Side-chain substitutions in a minibinder against a Vibrio penaeicida protein

The starting design is an 85-residue minibinder that lays its second strand along a strand of its target, a DUF4156 domain-containing protein from Vibrio penaeicida. Its first helix rests against a target helix and nearby loops. All structures and binding effects described here are computed, not measured.

Target sequence: MFVNKCKLLIGEQMKTKLALIVCGIISGCATQYKPQNLSESSPTLRIVGGDVYGTSHSYKVLLEPCVSKDVAELGSVGGALISKTEDFSKLEENSQMIIKVIKSVNYTREVRYTTSYIQFKPELGKNYQIKGRNLIDLSTELPPSDFLNLPINFCEKGWPQL

Starting binder: MKPFDFDIDGDTLKVPLEDAGEYAKEVVNFLEDNGFPKIEIRAQKDGKYAFIFFVDKDGNEYDLILEAIKEDGEDYVLIYLEKLN

Predicted starting complex, target first:
């Protein structure tokens, strides 16, 4: 199903063929994120929607960072009222994650999309929360010590291996 | 075959609607791979225009414009570059 490969947060469904173009620009070949070797001790991520009406976030895991554009859908949330405000996933532990964060802002005549990247390494037994680009370890209420915002050109500049 | 070719003297491209998404995706991938510091995509809700905003390494601001048109019953997208500053 071609539609299932383009998963965007939409506060309002686009009704034109340009919606497919925008979806193709923002999304790679998107599948559902499927962490390996899950257990009750697997790390978790709670995805929390923002308080700003018309703002939505989509989170995608880079499957082969800087080798391919392939991503897996991790979760998505929007502002209050008409979008889900929480999402959830278990994570693969002890494996560096780079998450593509797509912010969508709904204006009167247009929707604006921007992309950013974060990284961290989920630890066994830990529970995490992300809101916007703000990732915290719920046990400390602080970002994980290895958390980093990556610049959009991180593949050119290099990035920390965790 | 050329990944990115827009300058002030560049022509407007006209592509069938079904091909425009892949073309625009290749441009965005090129911009990201070549260290452009800022990219924002704006899609008009009436479906007539979409813009790929970017800033080059010297601070020049551009929109790559996708404009939906119909000619002789067929859907096309015009693709052209506009320098903003």

Residues belong to the binder unless marked as the target's. Ile41, Ala43 and Lys45 form backbone hydrogen bonds with target Tyr113, Val111 and Arg109, respectively. Each variant is made from, and compared with, the best design so far, called the template.

The first variant changes Glu32 to Gln and Pro37 to Met. Helical Glu32 forms a salt bridge with target Lys69 and touches target Ile152, which Pro37 only grazes. The predicted effect is positive, and this becomes the template. Gln32 hydrogen-bonds to target Lys69 and meets target Gln161, while Met37 lies against target Ile152 and Asn153. Methionine's reach may help, though neither substitution is tested alone.

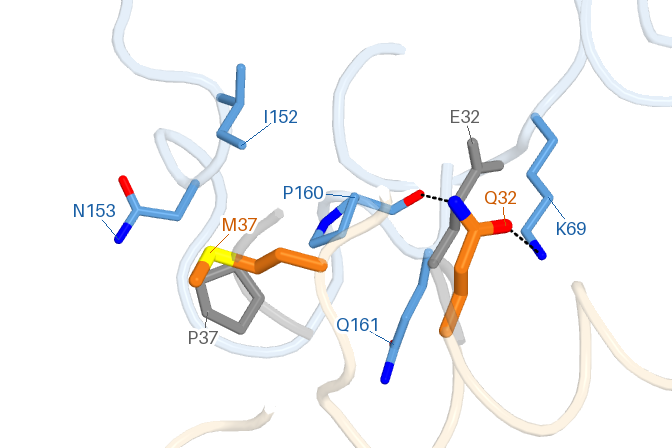
Glu32 to Gln and Pro37 to Met near target Lys69, Ile152 and Gln161, with old side chains gray, new ones orange and target residues blue. Only one of the repeated predictions is pictured each time, with dashes for its possible hydrogen bonds; the text counts only contacts that most of the models share.

Next come Met37 to Trp and Lys45 to Leu. Met37 touches target Ile152 and Asn153, and the loop residue Lys45 hydrogen-bonds to target Asn106 and the backbone of target Tyr107. The modelled interaction gets much weaker. Leucine keeps the backbone pairing but cannot make those polar bonds, and tryptophan only skims the surface. Both losses may contribute.

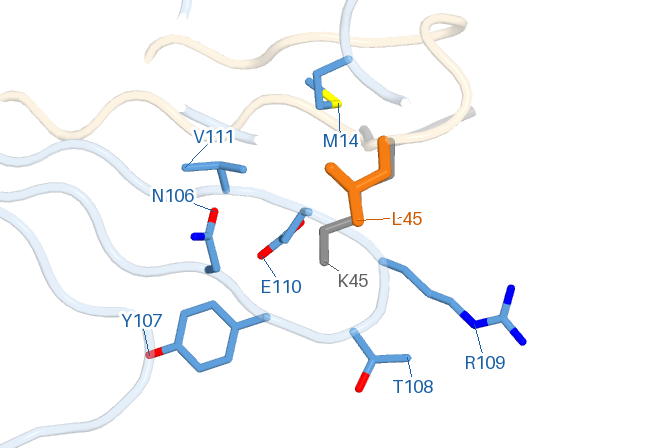
Lys45 to Leu beside target Asn106, Tyr107 and Arg109.

Ile39 to Met and Asp46 to Tyr alter a strand residue with only glancing contacts and a loop residue with no steady ones. The variant is predicted to bind more weakly. Met39 reaches target Ile152, but Tyr46 adds little, and Leu66 and Val77 leave target Leu18. Packing lost elsewhere may outweigh the new contact.

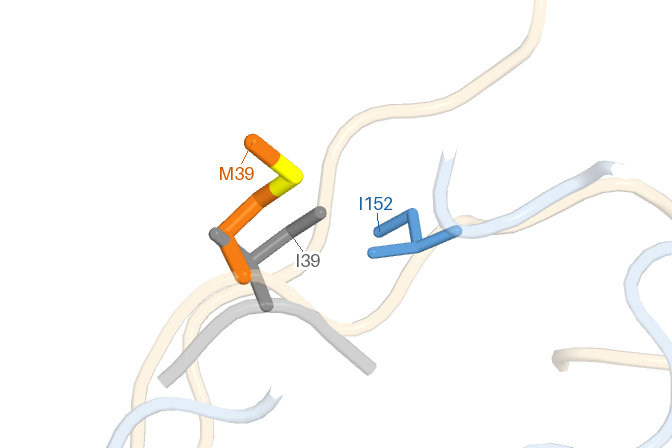
Ile39 to Met beside target Ile152.

Lys38 to Phe replaces a second-strand residue that sits near the like charge of target Lys100. This is predicted to be advantageous and joins the template. The ring settles against target Thr115 and Leu162, so the benefit probably comes from added packing, relief of repulsion, or both.

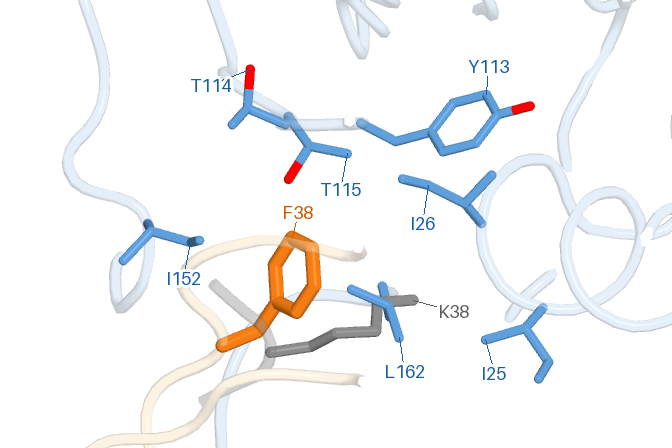
Lys38 to Phe among target Ile26, Thr115 and Leu162.

Another variant combines Glu40 to Lys, Lys45 to Asp and Gly47 to Val. Glu40 lies against target Arg112 and Thr114, Lys45 bonds to the target loop around Asn106, and Gly47 brushes target Thr16 and Leu18. The predicted loss is large, and no reliable binding arrangement emerges. Plausibly, target Arg112 repels Lys40, and aspartate cannot replace lysine as a hydrogen-bond donor.

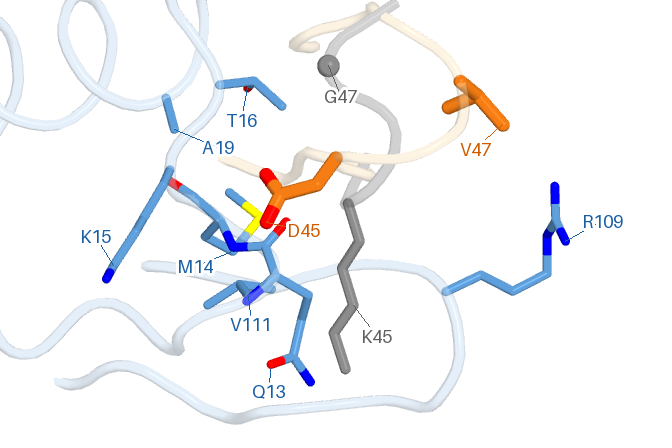
Lys45 to Asp and Gly47 to Val, overlaid on the template's pose near target Thr16 and Arg109.

Leu17 to Asp, Ala43 to Arg and Gln44 to Arg follow. Helical Leu17 touches target Lys17; on the strand, Ala43 touches target Val22 and Gln44 grazes target Arg109. The modelled interaction gets stronger, and all three enter the template. Arg43 keeps its backbone pairing, adds target Ala19 and hydrogen-bonds to target Tyr113. Asp17 stays against target Lys17, now with a complementary charge. These features may offset placing Arg44 near the positive target Arg109.

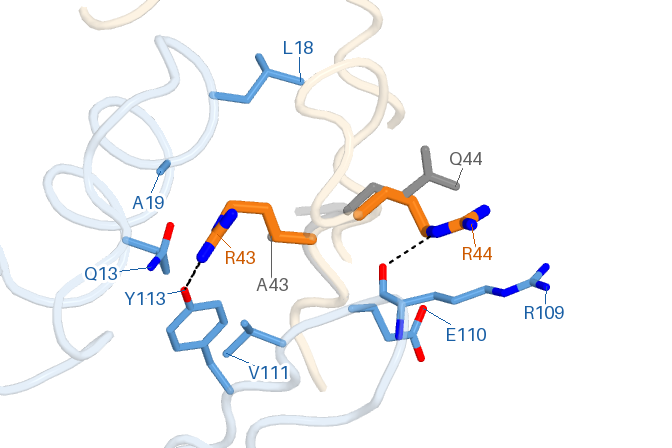
Ala43 to Arg and Gln44 to Arg near target Ala19, Arg109 and Tyr113.

The next substitutions are Arg42 to Asn, Gly47 to Val and Ala68 to Gly. Arg42 rests on target Glu110 and Arg112, while Ala68 contacts target Leu18 and Gly47 only brushes it. The predicted effect is strongly negative, leaving the binder's placement uncertain. Shortening two contacting side chains may remove support, and glycine may loosen the fourth strand.

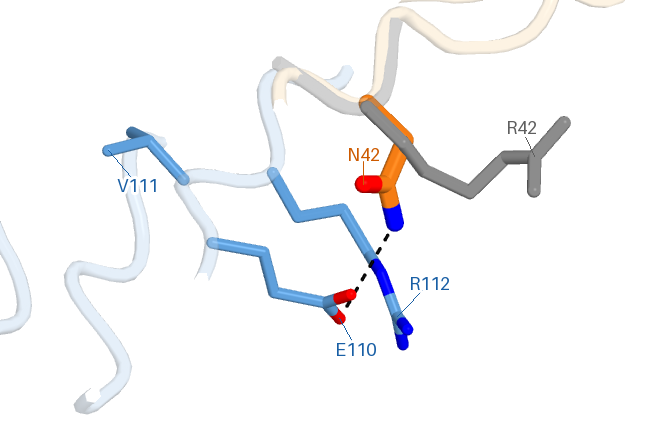
Arg42 to Asn opposite target Glu110, Val111 and Arg112.

Phe38 to Ile and Arg43 to Ile replace the ring on target Thr115 and Leu162 and the hydrogen bond to target Tyr113. The variant is predicted to bind far more weakly. Ile38 has no lasting contact, and Ile43 retains packing and backbone pairing without the side-chain bond. Isoleucine seems to lack the reach or polarity these sites reward.

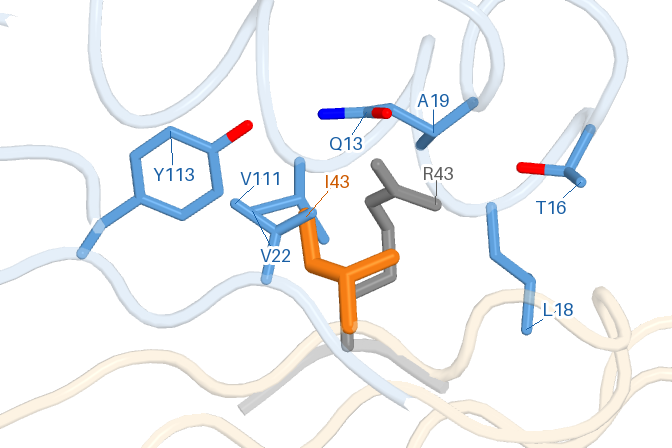
Arg43 to Ile among target Ala19, Val22 and Tyr113.

Ile41 to Val is paired with Gly47 to Thr. Ile41 nestles among target Val22, Ile26 and Tyr113, whereas Gly47 is peripheral. The result is a predicted loss. Both positions keep their partners, although Lys45 loses target Thr108, so the contacts explain little. Valine may fill the hydrophobic space less completely.

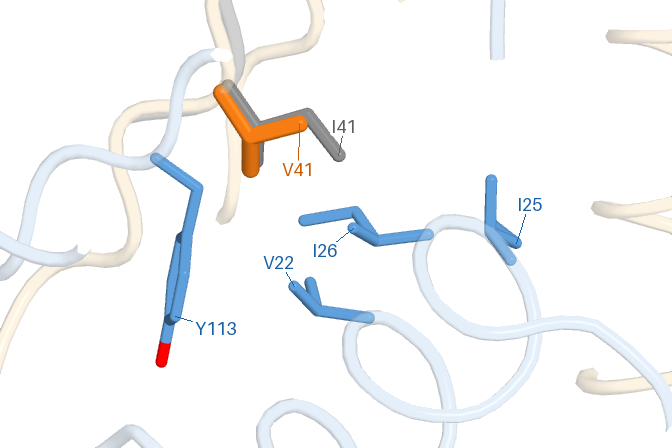
Ile41 to Val among target Val22, Ile26 and Tyr113.

Gly47 to Phe, on its own, enlarges the loop residue that skims target Thr16 and Leu18. It is predicted to be damaging. The ring gains target Lys15, but Asn29 and Gln32 lose their hydrogen bonds to target Lys69, as does Arg43 to target Tyr113. Bulk here may shift the binder, consistent with the predicted losses in variants carrying valine or threonine.

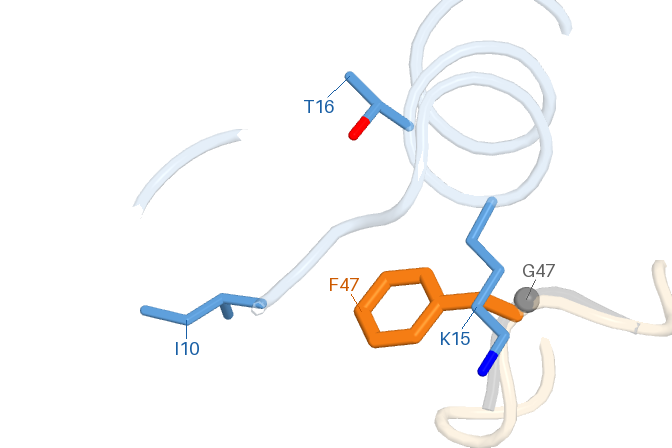
Gly47 to Phe near target Ile10, Lys15 and Thr16.

Gln32 to Trp, Arg42 to Leu and Arg43 to Met come together. Gln32 hydrogen-bonds to target Lys69 and Gly158, Arg42 touches target Glu110 and Arg112, and Arg43 bonds to target Tyr113. The modelled interaction gets weaker. Trp32 meets target Trp159, Gln161 and Leu162, Leu42 keeps the same neighbors, and Met43 adds target Ile10 and Met14. The extra packing apparently fails to repay the lost hydrogen bonds.

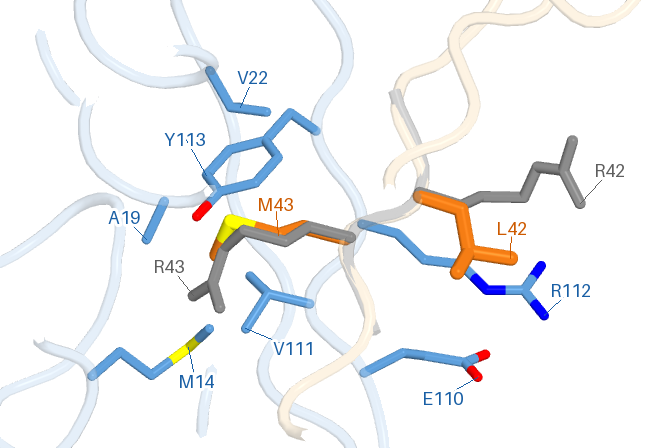
Arg42 to Leu and Arg43 to Met near target Glu110, Arg112 and Tyr113.

Another variant makes Lys25 to Phe, Asn29 to Phe and Arg42 to Lys. On the helix, Lys25 grazes target Gly24 and Ile25 and Asn29 bonds to target Lys69; Arg42 lies across target Glu110 and Arg112. A large predicted loss follows, with no dependable pose. Two rings might crowd the helix face, but the cause cannot be assigned.

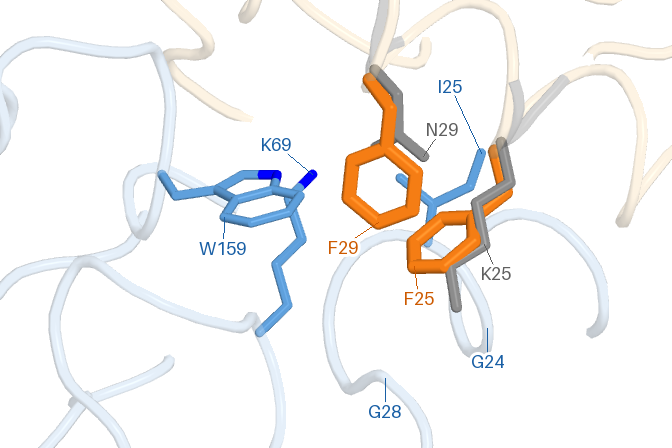
Lys25 to Phe and Asn29 to Phe, overlaid on the template's pose near target Gly24, Ile25 and Lys69.

Phe36 to Trp accompanies Arg43 to Ala and Lys45 to Ala. The loop residue Phe36 hardly reaches target Gln161, while the other two side chains bond to target Tyr113, Asn106 and Tyr107. The predicted effect is negative. Trp36 finds no steady partner, and the alanines keep their backbone bonds but little else, suggesting that these side chains add to what strand pairing provides.

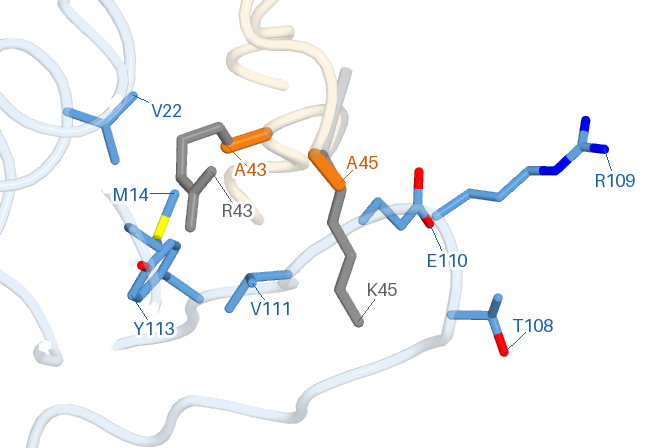
Arg43 to Ala and Lys45 to Ala along target Arg109, Val111 and Tyr113.

Ile41 to Tyr and Arg44 to Glu change the residue among target Val22, Ile26 and Tyr113 and the charge near target Arg109. The pair is predicted to be severely damaging, and the complex cannot be placed with confidence. Glutamate should ease the repulsion, so an oversized, more polar tyrosine is the likelier cause, though this is not isolated.

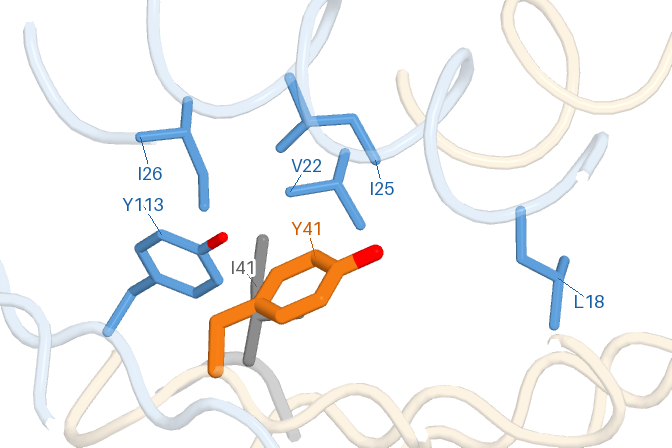
Ile41 to Tyr among target Val22, Ile25, Ile26 and Tyr113.

Val28 to Glu and Glu40 to Gly alter a helix contact with target Ile25 and a strand contact with target Arg112 and Thr114. The variant is predicted to bind much more weakly. Glu28 lies against hydrophobic target Ile25 and Leu162, Gly40 makes scant contact, and Gln32 loses its bond to target Lys69. A charge in nonpolar surroundings and a more flexible strand could both be costly.

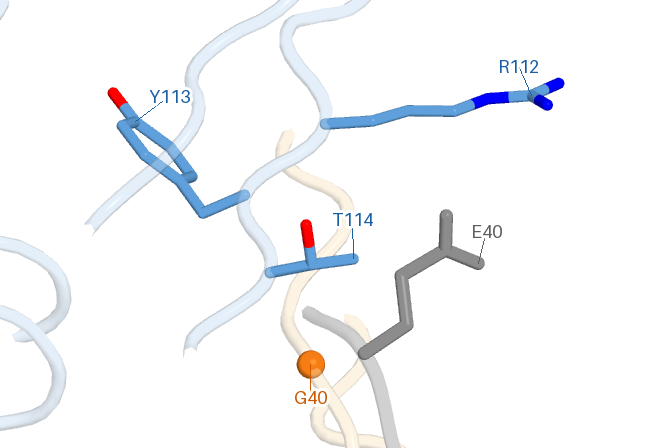
Glu40 to Gly opposite target Arg112, Tyr113 and Thr114.

The best design overall is the sixth variant, which carries Leu17 to Asp, Glu32 to Gln, Pro37 to Met, Lys38 to Phe, Ala43 to Arg and Gln44 to Arg. It is predicted to bind far more tightly than the start, through a confidently modelled interface.

Final binder: MKPFDFDIDGDTLKVPDEDAGEYAKEVVNFLQDNGFMFIEIRRRKDGKYAFIFFVDKDGNEYDLILEAIKEDGEDYVLIYLEKLN

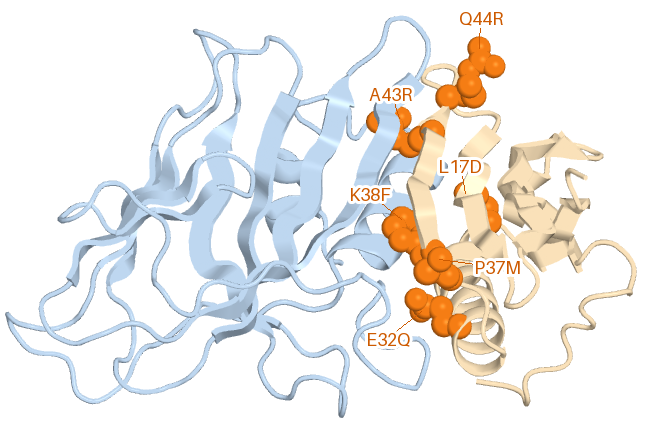
The final complex, with the target pale blue, the binder pale orange and side chains that differ from the start as orange spheres.

The predictions favor a binder whose positions 41, 43 and 45 pair with the target backbone while their side chains add further contacts. That means isoleucine at 41 for the hydrophobic patch, arginine at 43 to reach target Tyr113, and lysine at 45 to bond with the target loop. Phenylalanine at 38 is the one individually supported gain. Met37, Glu40 and Arg42 extend the strand's contacts, while the helix does best with nonpolar Val28 on target Ile25 and polar Asn29 and Gln32 at target Lys69.

The predictions disfavor replacing Gly47 and, on the evidence of combined substitutions, resizing Ile41, putting a charge at 28, introducing glycine into contacting strands, or trading hydrogen-bonding side chains for hydrophobic bulk.